A phenylalanine on an exposed strand of the target, an Lrp/AsnC family transcriptional regulator from Sphingomonadales, marked the site examined here. It lay between two leucines in a nonpolar patch, with the edge of a sheet on one side and a helix bearing a histidine and several charged residues on the other. The binder was a miniprotein of 67 residues. All complexes described here were modeled, and every binding outcome is a prediction drawn from them rather than a measurement.

Target sequence: MDRIDEAILKHLSINARAPVNQIAGEVGLSPSACTRRIQALEASGHIQGYSARLGLRRLGYSVTAMVDITLGTEVDEDLARFEAAVGQIDGIVECALVSGGYDYRLKVLCRDLDDYERLHREAMGRLPGVVKISSSFVLRSVPTRSEADALFGGAR

Starting binder sequence: NEDREEAKELIKLLMEHFEKLFKRMLEYYGKSIEVDFKFKGADSEELEELQKRWEKIKKEEKEKLKQ

This is the structural model for those sequences.
Amino acid sequence: MDRIDEAILKHLSINARAPVNQIAGEVGLSPSACTRRIQALEASGHIQGYSARLGLRRLGYSVTAMVDITLGTEVDEDLARFEAAVGQIDGIVECALVSGGYDYRLKVLCRDLDDYERLHREAMGRLPGVVKISSSFVLRSVPTRSEADALFGGAR
Amino acid sequence: NEDREEAKELIKLLMEHFEKLFKRMLEYYGKSIEVDFKFKGADSEELEELQKRWEKIKKEEKEKLKQ
Repeated sequence: MDRIDEAILKHLSINARAPVNQIAGEVGLSPSACTRRIQALEASGHIQGYSARLGLRRLGYSVTAMVDITLGTEVDEDLARFEAAVGQIDGIVECALVSGGYDYRLKVLCRDLDDYERLHREAMGRLPGVVKISSSFVLRSVPTRSEADALFGGAR
Repeated sequence: NEDREEAKELIKLLMEHFEKLFKRMLEYYGKSIEVDFKFKGADSEELEELQKRWEKIKKEEKEKLKQ
């Protein structure tokens, strides 16, 4: 992976719908050469996919919570069972095993507080091994720099 | 702006629904799972009030479970 590939990744991370001709011109390639490089980045796994950023409140999801989960036991089989169960719950959109005072941090999306109570009772409270659930409601999201800025920022 | 109005609306909903909703959650779980909520981190009189109400509810429900 060279500097041209990094520039392609930076452009795509900002706007994946940018026309290939536009990207090619900005990185100094013909359109066909740029297409070949993008396809190689996809095939190698440097690009794992594309998705849209969704306007959650406009889609009816007005409650976001960050949830800290503590398990009673932490052997590998218990972790795997918990993680598999999390993967089956639609409202859980992020799950991380963390080092710290609790085991997992979840991000959950709900339509409203009644939906949050339902998700808590019917899903999170039924996750295997859970002994503590501590929730904080997200009041606002603060804009941050992109992944491309972290990976390729400041380099020309 | 829009984000500040959204935060105010969520806080208002929490103030209106807090006691009933969170009491039901504590009663549902009983002693099997410890349930907690954090209302700290913003400079808001409403969030401080929510934290006080939550601590009171936890104490009251904990006393019931000793029965």

In the starting complex, the binder's first strand, E34 to K38, paired with the backbone of target V131, I133 and S135. Its first helix ran from target R57 and L139, past L113 and the phenylalanine, F137, to E117, H120 and R121. A script made each new design by swapping residues in the best binder so far, called the template.

In the computational screen, L21I+Y28K+Y29N+I33M was predicted to leave binding about unchanged. Binder N29 kept both hydrogen bonds that the tyrosine had made to target H120, and K28 still lay against target R121. Binder I21 added target L113, and M33 stayed beside target G125 and V130, while F39 lost target F137. The new side chains apparently did much the same work as the old, and the template was retained.

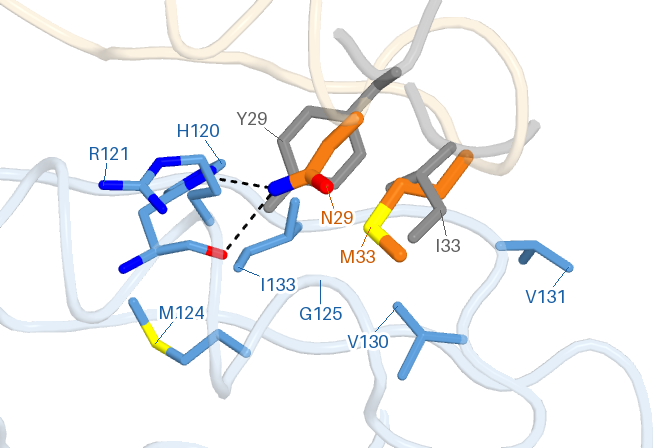
The I33M and Y29N swaps, with old side chains in gray, new ones in orange, and target residues, including H120, G125 and V130, in blue. Here and below, any dashes link polar atoms that lie close in one sampled model; the text goes by what most predictions agree on, which may be fewer bonds.

A design carrying D3A+E6Y+K38T+A42E was expected to roughly match the template. Binder Y6 gave up a salt bridge to target R57 but hydrogen-bonded to the backbone of target S62. Binder A3 touched target R140, E42 reached from a loop to form a salt bridge with it, and T38 preserved the strand pairing. Gains and losses may have cancelled, and none of these swaps was kept.

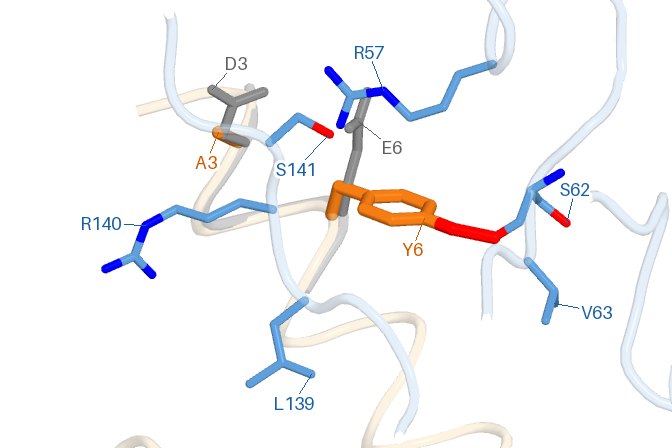
E6Y and D3A near target R57, S62 and R140.

The predicted effect of V35L on binding was essentially nil. This strand residue moved its contact from target H120 to I133, while binder Y29 lost its bond to the target backbone and Y28 gained one. The position seemed to accept a somewhat larger aliphatic side chain without benefit, so valine stayed.

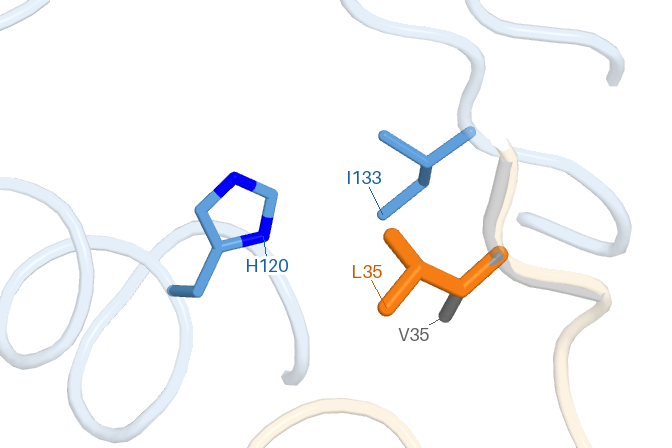
V35L beside target H120 and I133.

With D3K+E34N+D36N+F39W, the binder was expected to bind far less tightly. It could not be placed reliably on the target, so only the old contacts offer clues. Binder E34 had formed a salt bridge with target K132, D36 had rested on target S134, and F39 on target F137. Removing three acids and putting a lysine near target R140 may have spoiled the charge match, but no single swap could be blamed. The design was dropped.

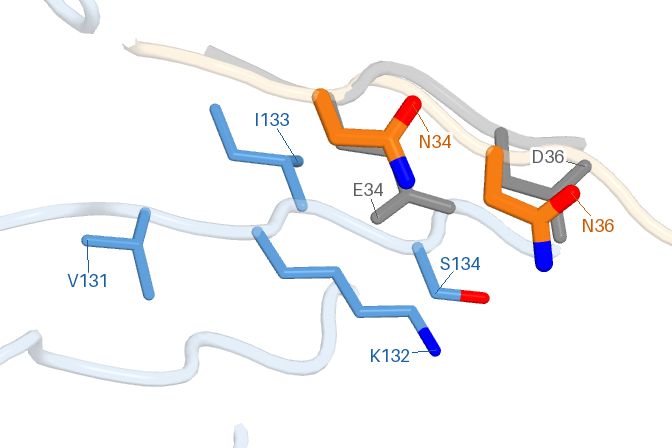
D36N and E34N along target V131, K132, I133 and S134.

Next came L10Y+M25S+Y29N+V35F, which lowered the computed affinity sharply and was discarded. Again no dependable complex emerged. Binder M25, Y29 and V35 had all surrounded target H120, and shrinking two while enlarging the third may have disrupted that cluster. Y10 also added bulk where leucine had only grazed the target. Since Y29N had been tolerated earlier, it was unlikely to be the sole cause.

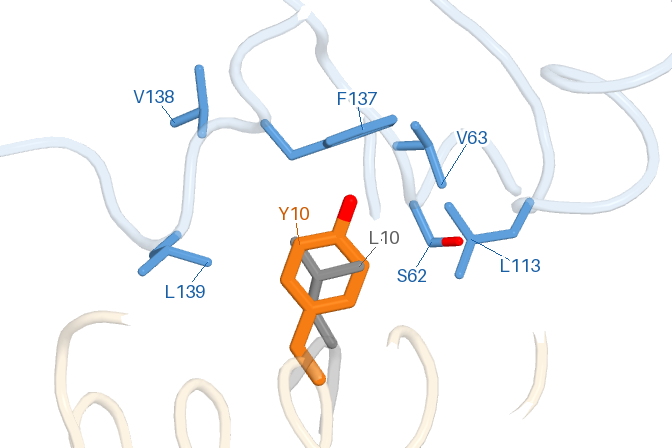
L10Y near target L113, F137 and L139.

When the binder carried F18M, its predicted affinity rose. The phenylalanine, in the first helix, had made no lasting contact with the target, whereas methionine reached both target L113 and F137. Binder L10 also settled against target L139. A flexible, unbranched side chain probably entered this nonpolar patch more easily than a rigid ring, and the design became the template.

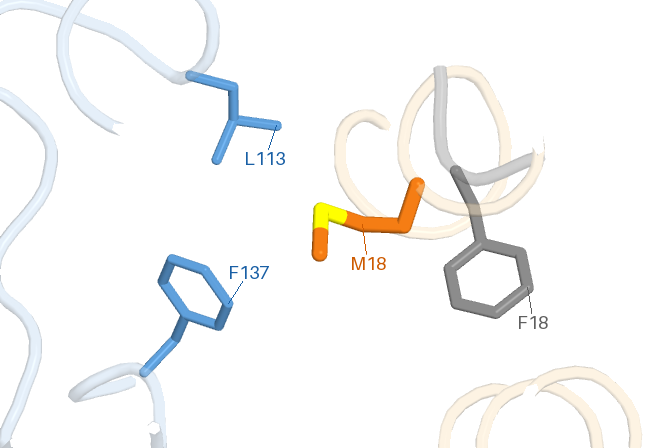
F18M with target L113 and F137.

The screen predicted that L14I+M18L+Y28D+S32K would weaken binding. Binder I14 still touched target L113 and F137, but L18 lost the methionine's hold on both, suggesting that hydrophobicity alone was insufficient there. Binder D28 formed a salt bridge with target R121 yet sat close to the like charge of target E117, and K32 remained peripheral. Either lost packing or repulsion could have contributed, and the template stood.

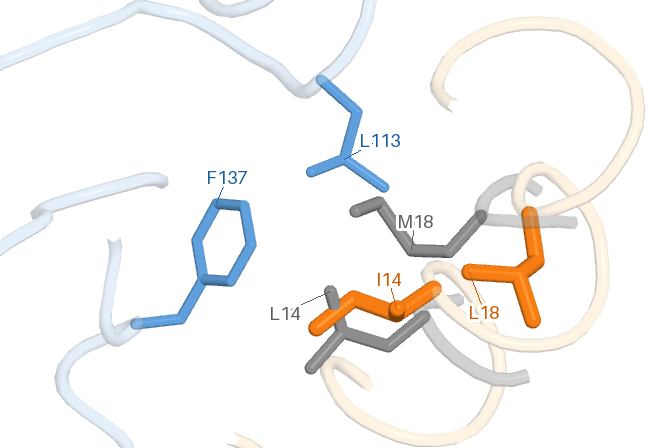
L14I and M18L opposite target L113 and F137.

Set against a design with E34D, the template was predicted to remain the better binder. Aspartate preserved the backbone bonds to target V131 and I133 but lost the salt bridge to target K132, probably because it is one methylene shorter. Binder M18 also slipped away from target F137.

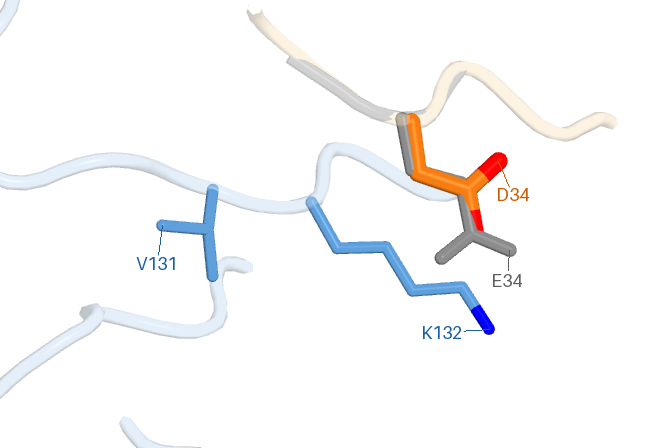
E34D beside target V131 and K132.

For E34R, the computed effect on binding was unfavorable. The strand pairing again survived, while the salt bridge and the contact of binder M18 with target F137 again disappeared. Arginine offered length with an unsuitable charge, and aspartate had offered charge without length. Target K132 thus appeared to favor glutamate, which was retained.

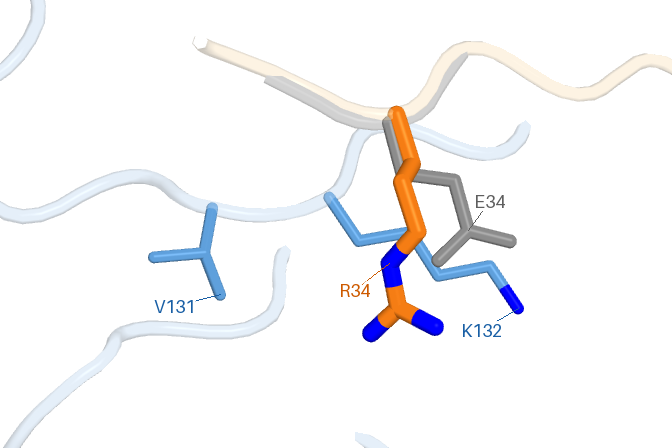
E34R beside target V131 and K132.

With I11L+L14F+F37L+K38Q, binding was expected to be much weaker. In the binder's helix, L11 and F14 kept their predecessors' partners, and in its strand Q38 added a hydrogen bond to target S134. Binder L37, however, touched only target F137, whereas the aromatic ring had also spanned target Y116 and S135. That loss was a plausible cause, though the combined swaps left it unproven. None was carried forward.

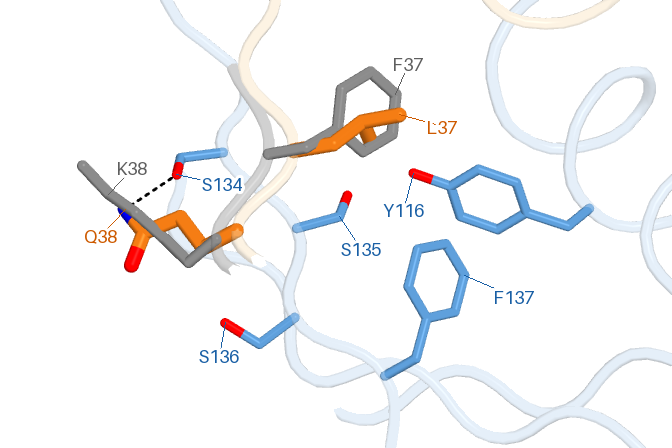
F37L and K38Q with target Y116, S134, S135 and F137.

The single swap F37G greatly lowered the predicted affinity relative to the template. With this side chain gone, the model found no trustworthy binding arrangement. Glycine removes the ring that bridged the target's helix and strand, and it also tends to destabilize a sheet. Either effect could explain the result, and F37 was kept.

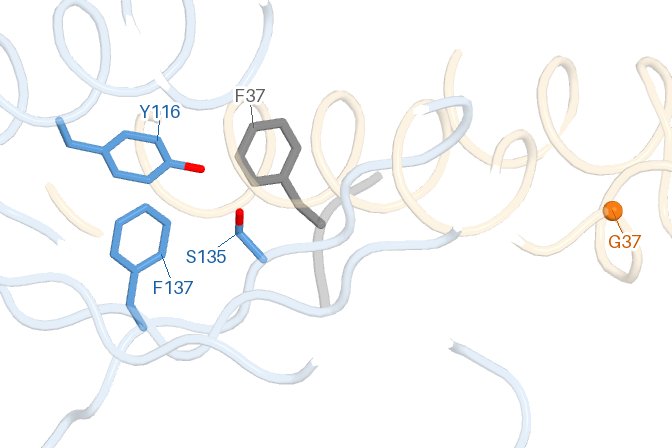
F37G laid onto the template's pose, with target Y116, S135 and F137.

When the binder carried Y29F, its modeled affinity fell. The ring, near the end of the first helix, still lay against target H120 and G125, but without the hydroxyl it lost its hydrogen bonds to the side chain and backbone of H120. Binder V35 also lost that histidine. Together with the earlier tolerance of asparagine, which kept both bonds, this suggested that polar contact mattered here. Tyrosine stayed.

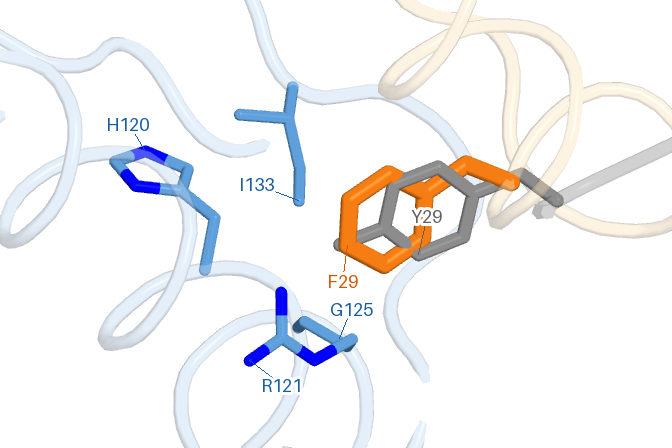
Y29F near target H120 and G125.

In the screen, V35N was predicted to weaken binding severely. Valine had rested against target H120, whereas asparagine only brushed target I133. Losses spread along the binder's helix, as Y29 lost its bond to the target backbone, M18 left target F137 and L10 left target L139. Given that leucine had been tolerated, the position seemed to need a nonpolar side chain, and the swap was rejected.

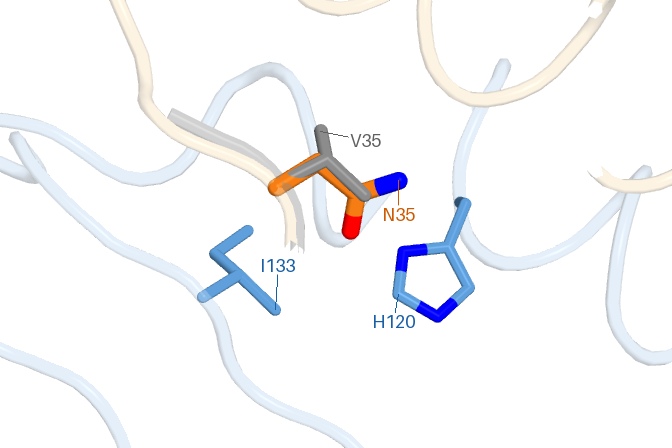
V35N beside target H120 and I133.

A design with F22M was predicted to outperform the template. Neither residue at this helix position made sustained contact with the target, so direct contacts did not explain the gain. Binder L21 and M25 both came to touch target Y116, however, which suggested that repacking within the binder had adjusted the seating of its helix. This design became the template, carrying both M18 and M22.

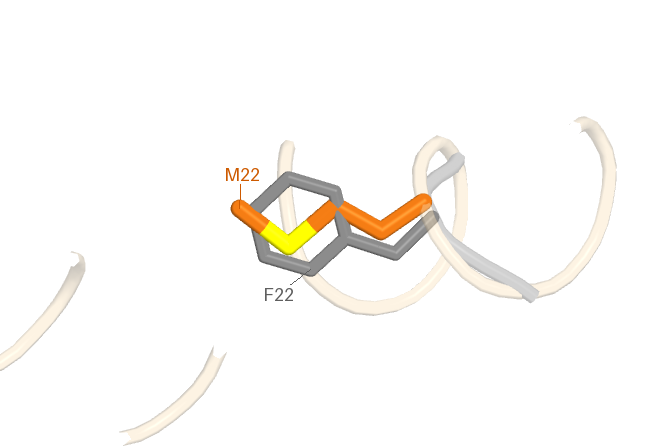
F22M, with no target residue near enough to be drawn.

The predicted effect of A7T+L10K+L21I+M25L was favorable. Binder T7 and K10 both kept contact with target L139 while adding hydrogen bonds, to target R140 and the backbone of target S62 respectively. Such side chains suit the rim of a nonpolar patch because they combine a carbon surface with a polar group. Binder I21 and L25 gave up target Y116, but L25 gained target R121 and binder H17 gained target L113. The benefit could not be assigned to any one swap, and all four entered the template.

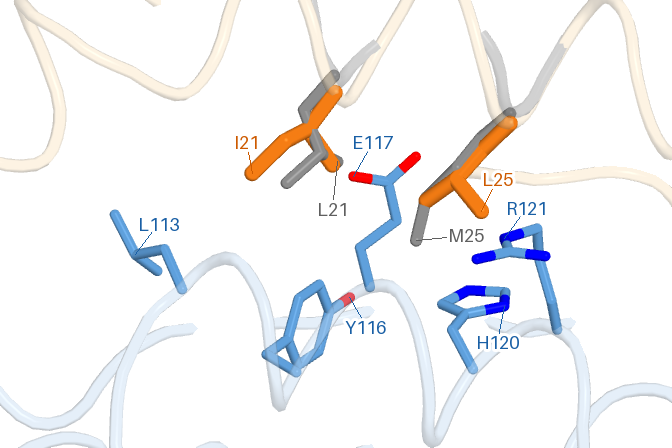
M25L and L21I along target L113, Y116, E117, H120 and R121.

With D3S+R4D+T7A+E34D, the binder was expected to bind about as tightly as before. Target R140 lost its hydrogen bond to binder T7 but gained one from S3, along with a salt bridge from D4. Binder D34 once more lacked the salt bridge to target K132. Because E34D alone had been unfavorable, the new contacts at the start of the helix may have offset its cost. The template was left unchanged.

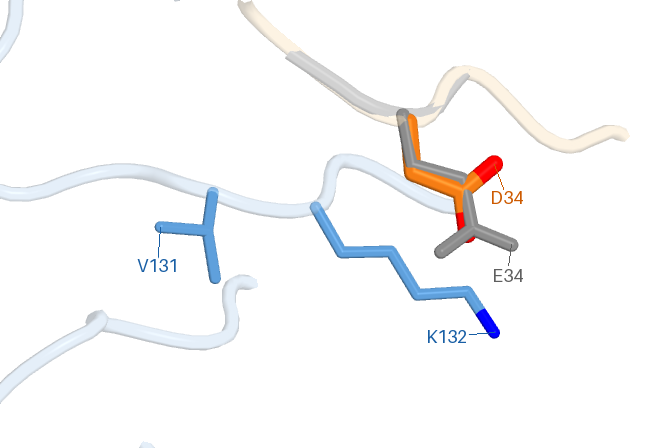
E34D with target V131 and K132.

The best design overall therefore carried A7T+L10K+F18M+L21I+F22M+M25L. It was predicted to bind far better than the starting binder, and its interface was modeled with confidence.

Final binder sequence: NEDREETKEKIKLLMEHMEKIMKRLLEYYGKSIEVDFKFKGADSEELEELQKRWEKIKKEEKEKLKQ

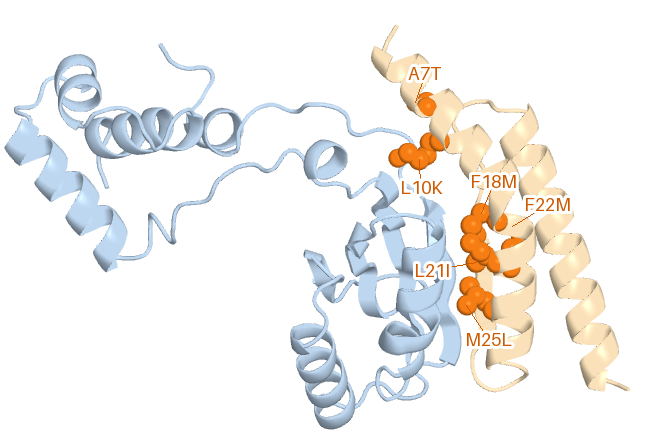
The whole final complex, with the target in pale blue, the binder in pale orange, and side chains that differ from the start as orange spheres.

Taken together, the predictions favored a binder that paired a strand with target V131 to S135 and laid a helix across the adjoining nonpolar patch. On the binder's strand, they favored glutamate at 34 to reach target K132, an aliphatic residue such as valine or leucine at 35, and phenylalanine at 37 to span target Y116 and F137. On its helix, they favored a hydrogen-bonding side chain at 29 for target H120, leucine at 14 and flexible methionine at 18 against target L113 and F137, and methionine at 22 behind the interface. Threonine at 7 and lysine at 10, with aliphatic residues at 21 and 25, were supported only as a group. The changes to avoid were shortening the acid or reversing its charge at 34, making 35 polar, stripping the ring from 37, and leaving 29 unable to form hydrogen bonds.